Nanobody design against an HTH hxlR-type domain-containing protein from Micromonosporaceae

Target sequence: MLQRAHQAIKPKWGREILDILSSEPLRYTDLLVRLGVVAADQPVHSRTFQATLVALTGQGLIEHRTKRVPPDYTLTNSGQRLVVALRHIEAWDQDHLAEQPGKSDSWRT

Starting nanobody, numbered sequentially along the chain: QVQLVESGGGLVQAGGSLRLSCAASGRLSDDDAMGWFRQAPGKEREIVGAIFVGDDGPYYADSVRGRVTISRDYAQNTVYLQMNSLKPEDTAVYYCAASSDFVRLVLRRNERYIYWGQGTQVTVSS

Modelled complex:
């Protein structure tokens, strides 16, 4: 199970693409622009972006809806459940870190 | 090394149409986006539009949406910009660009993976 979650977000930009699509379906170009904002100083090369879209589609986490006008990408039910699960794990990890003695971030300032 | 050569610029009356071409030479990947920018005197260079490799059609800036059409001929490595209903405000030098990371140009960020043409002047008179 954890290995499957790791494989899902292992491709570069995989987690970011899932997060962006959790808000709404987007056509290729709009998804790429939003990823560029998230990527900040890092380049988002077209080949890398395309490879990750293929990987996420092959894992059944996103769907390329070629029949829509224009075509777009959306999370599948499985992709949505994965994003929710990952957010829960991250919330637990942050709560755990904040409760650790001696951590500066755990001080109430 | 990739070279981009624009053509088709010139003088046109307001309300008219003009078609720009940009031929790429060298080894430009089919995965790279191509697009058009323009720069009026005293202003910053701004995107006009781009064509990415996705199946969703071109990207257009809001200022030109509905008045321009971008298309690409992959066999000839050429991108076209058809401009209609031209206004004096469209007067600028028009530049072709290509990049593996074209989105950074859309976001007005510096990018090392960009090829630029030399530009072609478009002048729209009333």
């Amino acid at each position: 199970m954890l290995q499957r979650a790791h494989q899902a977000i292992k491709p570069k930009w995989g987690r970011e693409i899932l997060d962006i699509l959790s808000s709404e379906p987007l056509r290729y170009t709009d998804l790429l622009v939003r990823l560029g904002v998230v990527a900040a100083d890092q380049p988002v090369h077209s080949r890398t972006f395309q490879a990750t879209l293929v990987a996420l589609t092959g894992q059944g986490l996103i769907e390329h809806r070629t029949k829509r006008v224009p075509p777009d990408y959306t999370l599948t039910n499985s992709g949505q459940r994965l994003v929710v699960a990952l957010r829960h794990i991250e919330a637990w990890d942050q709560d755990h870190l904040a409760e650790q003695p001696g951590k500066s971030d755990s001080w109430r300032t | 090394q990739v070279q981009l050569v624009e053509s088709g610029g010139g003088l046109v009356q307001a309300g008219g149409s003009l078609r720009l071409s940009c031929a790429a030479s060298g080894r430009l990947s089919d995965d790279d986006a191509m697009g058009w920018f323009r720069q009026a005197p005293g202003k910053e260079r701004e995107i006009v539009g781009a064509i990415f490799v996705g199946d969703d059609g071109p990207y257009y800036a809001d200022s030109v949406r509905g008045r321009v059409t971008i298309s690409r001929d992959y066999a000839q490595n050429t991108v076209y910009l058809q401009m209609n209903s031209l206004k004096p405000e469209d007067t600028a030098v028009y530049y072709c660009a290509a990049s593996s990371d074209f989105v950074r140009l859309v976001l007005r960020r510096n990018e090392r993976y960009i090829y630029w043409g030399q530009g072609t002047q478009v002048t729209v008179s009333s």

All structures and binding effects described here are predicted by computation, and none is measured.

Trial 1 is Gly54Tyr in the binder's CDR2, where the glycine only grazes the target's Tyr28. The variant comes out behind the starting design in the prediction. It has no reliable pose, so its contacts are unknown. The ring may be too large for the space, or the loop may need glycine's flexibility.

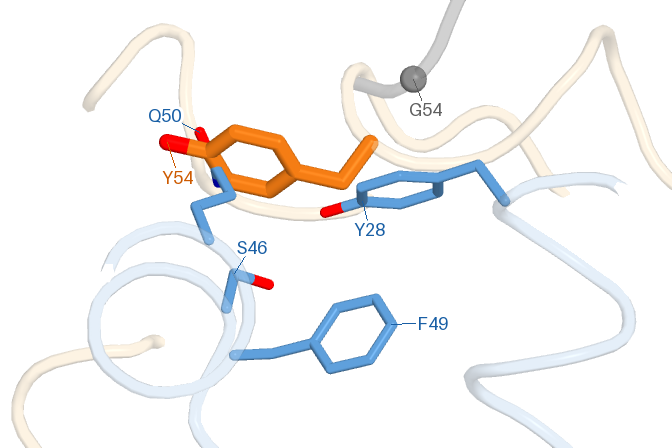
Gly54Tyr overlaid on the earlier pose near target Tyr28, Ser46, Phe49 and Gln50, with the old residue gray, the new one orange and the target blue. These views use one predicted model apiece and draw its polar contacts as dashes; some don't hold up in repeat predictions, and the text doesn't count them.

Trial 2 combines Pro58Gln/Asp101Ile. Pro58, in CDR2, brushes the target's Arg27, while Asp101, in CDR3, rests against target Pro43 and Val44 and hydrogen-bonds to the Val44 backbone. Predicted affinity is far lower than for the start. No dependable pose emerges. Isoleucine cannot hydrogen-bond through its side chain and glutamine loosens a backbone that proline restrains, so either swap could be responsible.

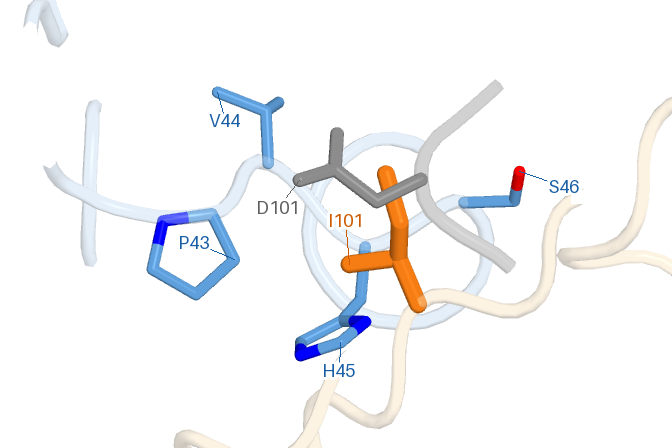
Asp101Ile overlaid on the earlier pose beside target Pro43, Val44, His45 and Ser46.

Trial 3 tries Asp101Ile/Arg104Phe, both in CDR3. Asp101 has the contacts just described, and Arg104 hydrogen-bonds to the backbone of target Ala40 and lies against Asp41. The pair ranks worse than the start, and its placement on the target is uncertain. Hydrophobic side chains may be poor partners for the exposed backbone of this target loop, though neither swap is tested alone.

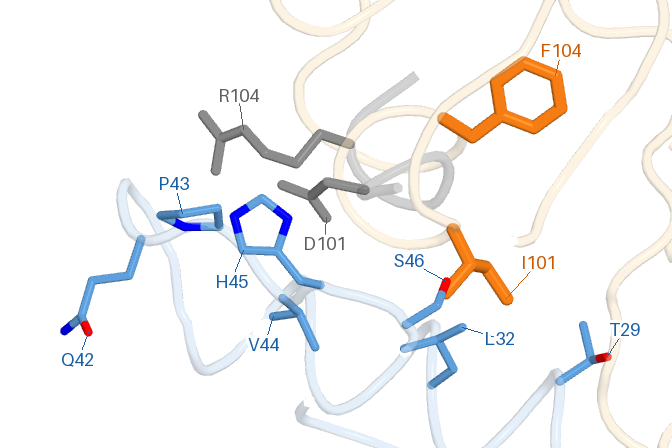
Asp101Ile/Arg104Phe overlaid on the earlier pose, with target Thr29, Leu32 and Gln42 through Ser46.

Trial 4 makes the CDR3 swap Val103Met. The valine sits against Leu32 and Val33 on a target helix. This change is expected to hurt, and it leaves the binder without a trustworthy pose. A short, branched side chain probably fits the helix surface more snugly than a long, flexible one.

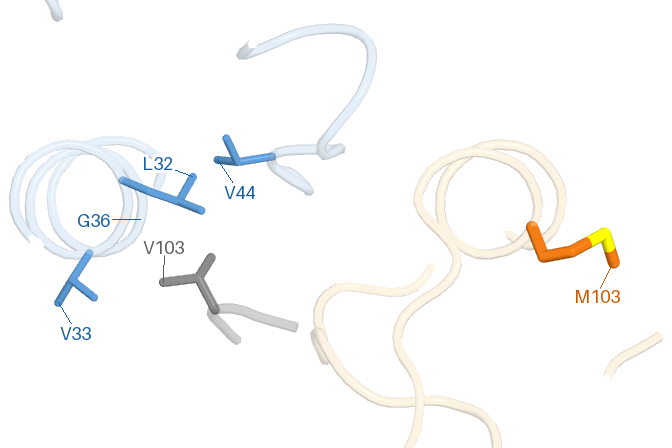
Val103Met overlaid on the earlier pose near target Leu32, Val33, Gly36 and Val44.

Trial 5 is Asp101Asn, at the aspartate that contacts target Pro43 and Val44. It comes out ahead in the prediction and becomes the running best. Asn101 only skims Val44. Elsewhere, the backbone of binder Gly57 gains a hydrogen bond to target Thr29, and binder Asp56 loses its salt bridge to target Arg27. These contacts do not clearly explain the gain. Asparagine keeps aspartate's size and polarity without the charge, which may be easier to accommodate beside the target's backbone carbonyls.

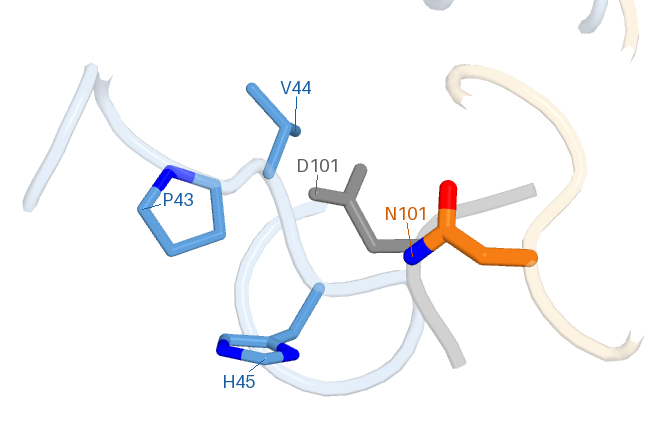
Asp101Asn beside target Pro43, Val44 and His45.

Trial 6 tests Phe102Tyr in CDR3. In the running best, this phenylalanine lies across Thr29, Leu32 and Val33 of the target helix. The variant is far inferior by the score, and no convincing pose is found. Since the only addition is a hydroxyl, a likely reason is that this largely hydrophobic patch offers it neither room nor a partner.

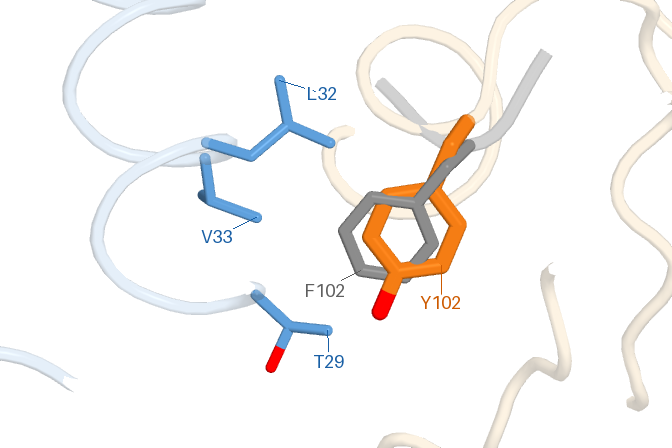
Phe102Tyr next to target Thr29, Leu32 and Val33.

Trial 7 is Pro58Ala, at a proline whose backbone now hydrogen-bonds to target Arg27. It ranks far worse than the running best. The pose is too uncertain to read contacts from. Alanine could make the same backbone bond, so any explanation, such as a looser CDR2, is tentative.

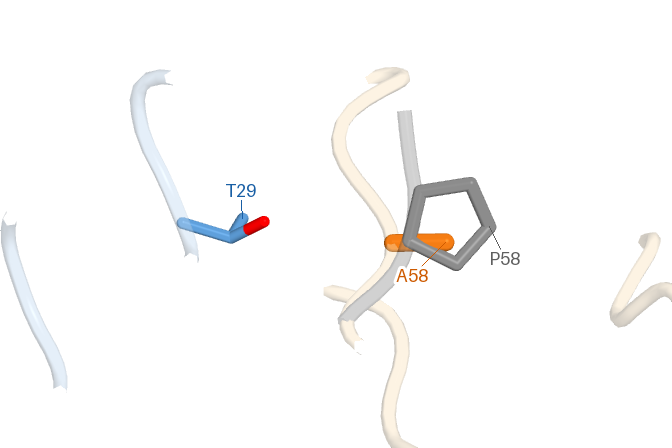
Pro58Ala overlaid on the earlier pose near target Thr29.

Trial 8 applies Pro58Ala/Tyr113Ser to the same running best. Pro58 has its backbone bond to target Arg27, and Tyr113, in CDR3, has no consistent contact with the target at this stage. Predicted affinity is higher, and both swaps are carried forward. The Ala58 backbone bonds to target Thr29, while Ser113 makes no steady contact. Binder Asn101 gains a hydrogen bond to the target's Val44 backbone, and binder Val103 settles against target Gly36. Meanwhile, binder Asp56 leaves target Tyr28, and binder Gly57 loses its bond to Thr29. The contrast with trial 7 shows that Tyr113Ser helps the prediction when Ala58 is present, perhaps by letting CDR3 sit differently.

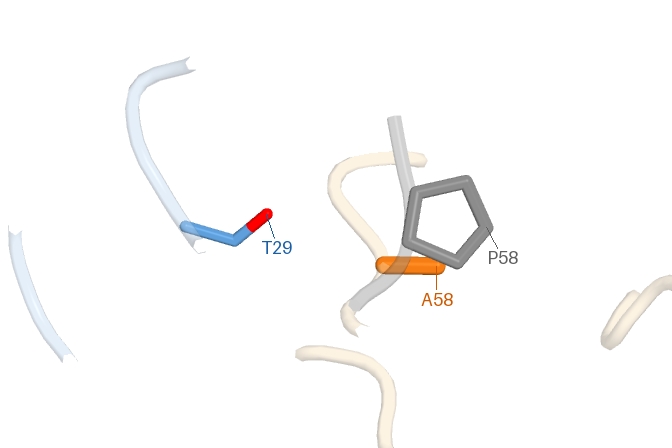
Pro58Ala beside target Thr29.

Trial 9 makes Asn110Gly, at a CDR3 residue with no lasting target contact. The prediction is essentially level with the running best, and the swap is not kept. Gly110 also stays clear of the target, and binder Val103 loses its contact with target Gly36. Neither that contact nor the asparagine side chain appears essential.

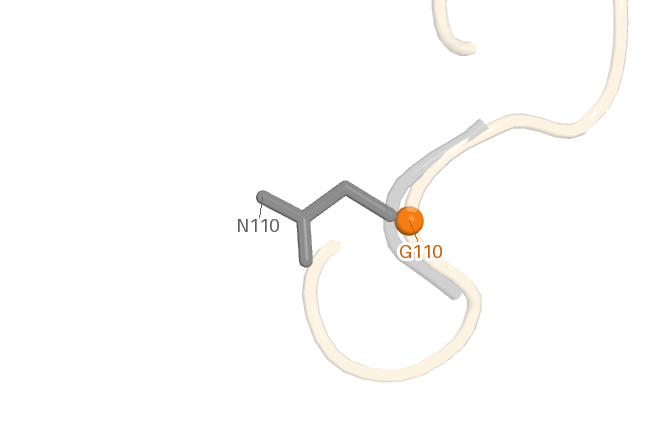
Asn110Gly, with no target residue close enough to draw.

Trial 10 is Ala58Leu, where the alanine bonds to target Thr29 through its backbone. The leucine variant comes out behind in the prediction. It keeps that bond, and binder Phe52 even gains contact with Thr29, so the contacts do not account for the drop. The larger side chain may simply add bulk with nothing to rest against.

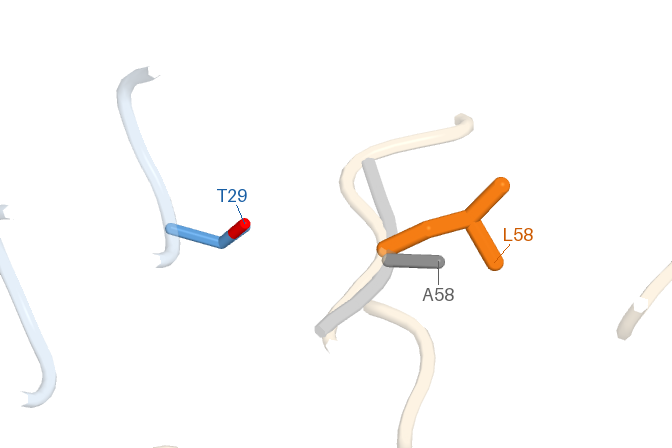
Ala58Leu beside target Thr29.

Trial 11 tests Leu107Trp in CDR3. The leucine covers Gly36 and Val37 of the target helix. This swap is expected to hurt greatly, and the model cannot place the variant with confidence. Glycine leaves a shallow spot on a helix that leucine can fill, whereas tryptophan's rigid double ring is probably too large.

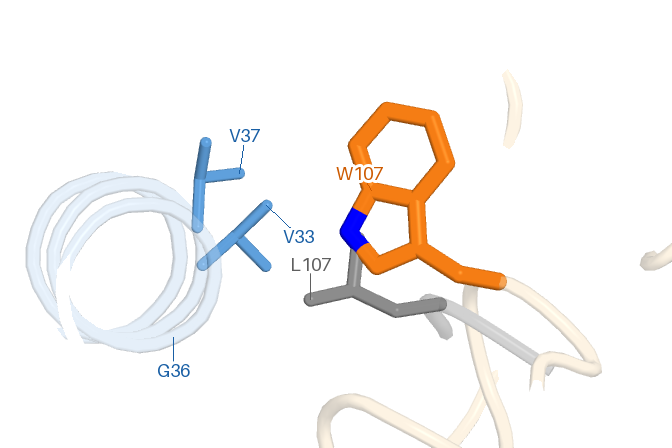
Leu107Trp near target Val33, Gly36 and Val37.

Trial 12 is Phe52Tyr in CDR2, at a ring that nestles against target Tyr28 and Leu32. The variant is inferior to the running best by the score. Tyr52 hydrogen-bonds to target Ser46 but gives up that packing, and the new bond seems a poor exchange for the hydrophobic contact.

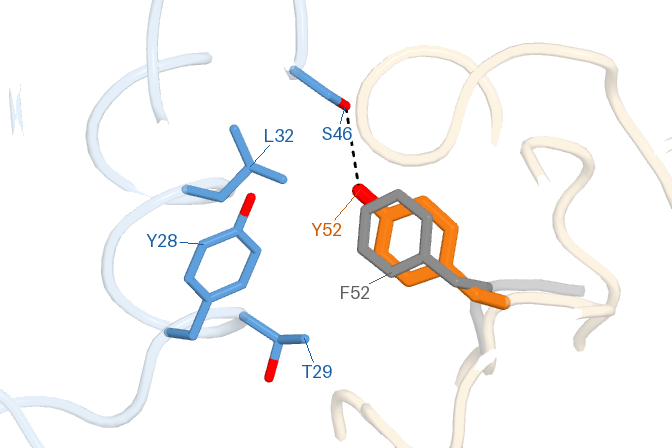
Phe52Tyr among target Tyr28, Thr29, Leu32 and Ser46.

Trial 13 makes Asp55Gly in CDR2. In the running best, the aspartate has no regular contact with the target. The variant ranks better and becomes the new running best. Gly55 has no such contact either, so the benefit is presumably indirect. Glycine may ease the turn of the loop, or removing a charge next to binder Asp56 may relieve repulsion.

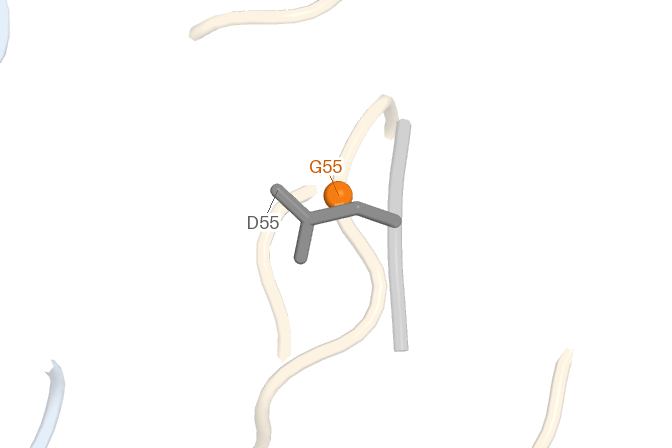
Asp55Gly, with no target residue near enough to show.

Trial 14 repeats Phe52Tyr with Gly55 in place, where the phenylalanine touches target Tyr28, Leu32 and Ser46. Predicted affinity is far lower than for the running best. Tyr52 still rests on Leu32 and Ser46 but loses Tyr28. That loss is common to both tyrosine variants, suggesting that the hydroxyl shifts the ring away from a useful aromatic partner.

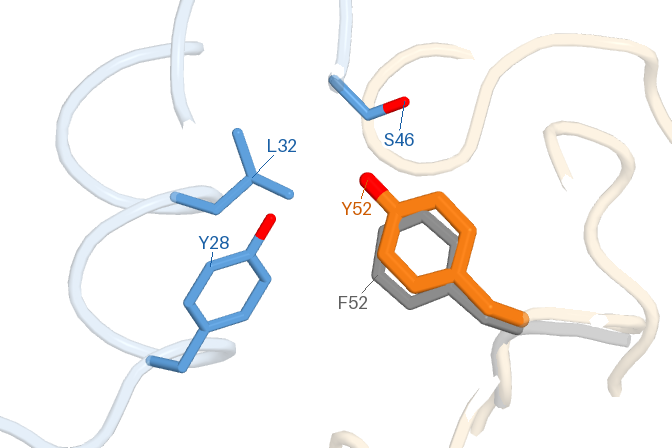
Phe52Tyr beside target Tyr28, Leu32 and Ser46.

Trial 15 is Ala58Pro, restoring the original residue where alanine's backbone bonds to target Thr29. The two designs rank about the same, and alanine stays. Proline keeps the bond, so in this background either compact residue appears to serve. This also suggests that alanine itself contributes little to the gain in trial 8.

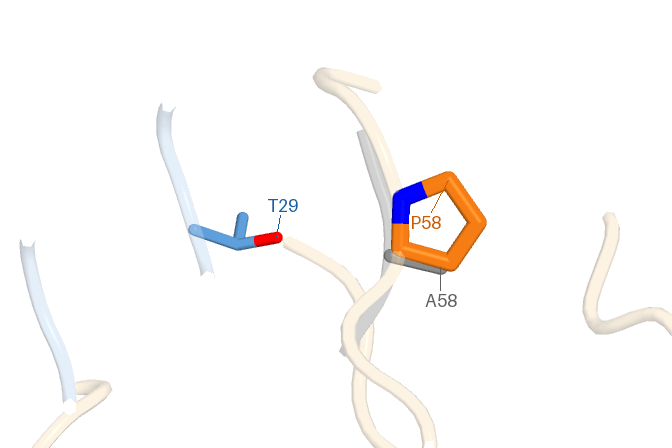
Ala58Pro beside target Thr29.

Trial 16 tries Ser99Lys, at a CDR3 serine that makes no sustained contact with the target. The variant comes out far behind in the prediction and has no credible pose. Lost contacts at this residue cannot explain that, but a long, charged side chain near the base of CDR3 may disturb the loop's shape.

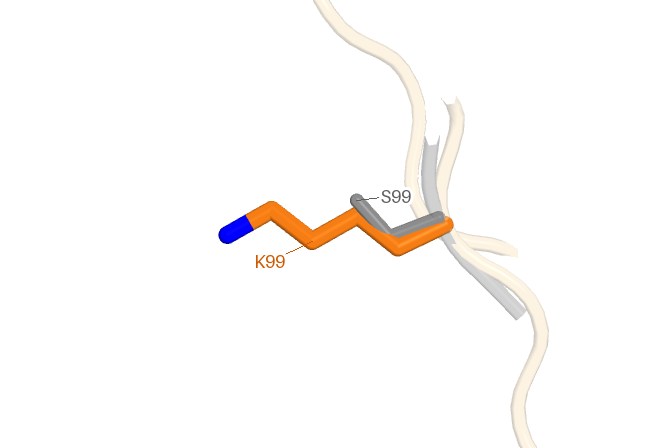
Ser99Lys overlaid on the earlier pose, with no target residue close enough to draw.

The overall best is the design from trial 13, carrying Asp55Gly/Pro58Ala/Asp101Asn/Tyr113Ser. It ranks far better than the start, and its predicted interface is moderately confident.

Final sequence: QVQLVESGGGLVQAGGSLRLSCAASGRLSDDDAMGWFRQAPGKEREIVGAIFVGGDGAYYADSVRGRVTISRDYAQNTVYLQMNSLKPEDTAVYYCAASSNFVRLVLRRNERSIYWGQGTQVTVSS

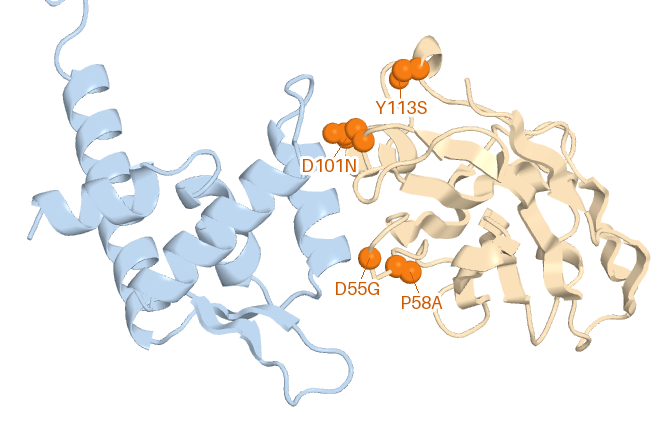
The whole final complex, with the target pale blue, the binder pale orange and the side chains that differ from the start as orange spheres.

The predictions favor a binder that covers the target's helical face from Tyr28 to Val37 with closely fitted hydrophobic side chains. Binder Phe52 lies on Tyr28 and Leu32, Phe102 on Thr29, Leu32 and Val33, Val103 on Leu32 and Gly36, and Leu107 on Gly36 and Val37. Binder Tyr59 and Val106 add cover over Val33. Adding a hydroxyl at 52 or 102, or a larger side chain at 103 or 107, lowers predicted affinity.

Around that patch, the favored contacts are polar. A small, neutral Asn101 bonds to the target's Val44 backbone, and a compact residue at binder position 58, alanine or proline in the final background, bonds through its backbone to target Thr29. Binder Arg109 reaches the backbone of target Gly36 and Ala40, binder Asp31 pairs with target Arg47, and framework Arg65 pairs with target Asp30 despite lying near the like-charged Arg27. None of these charged binder residues is varied, so their importance is untested.

Elsewhere in the binder's loops, the predictions favor small residues: glycine at 54 and 55, and serine at 99 and, at least alongside Ala58, at 113. They argue against adding bulk at 54, 58 or 99, even though those side chains do little directly at the interface.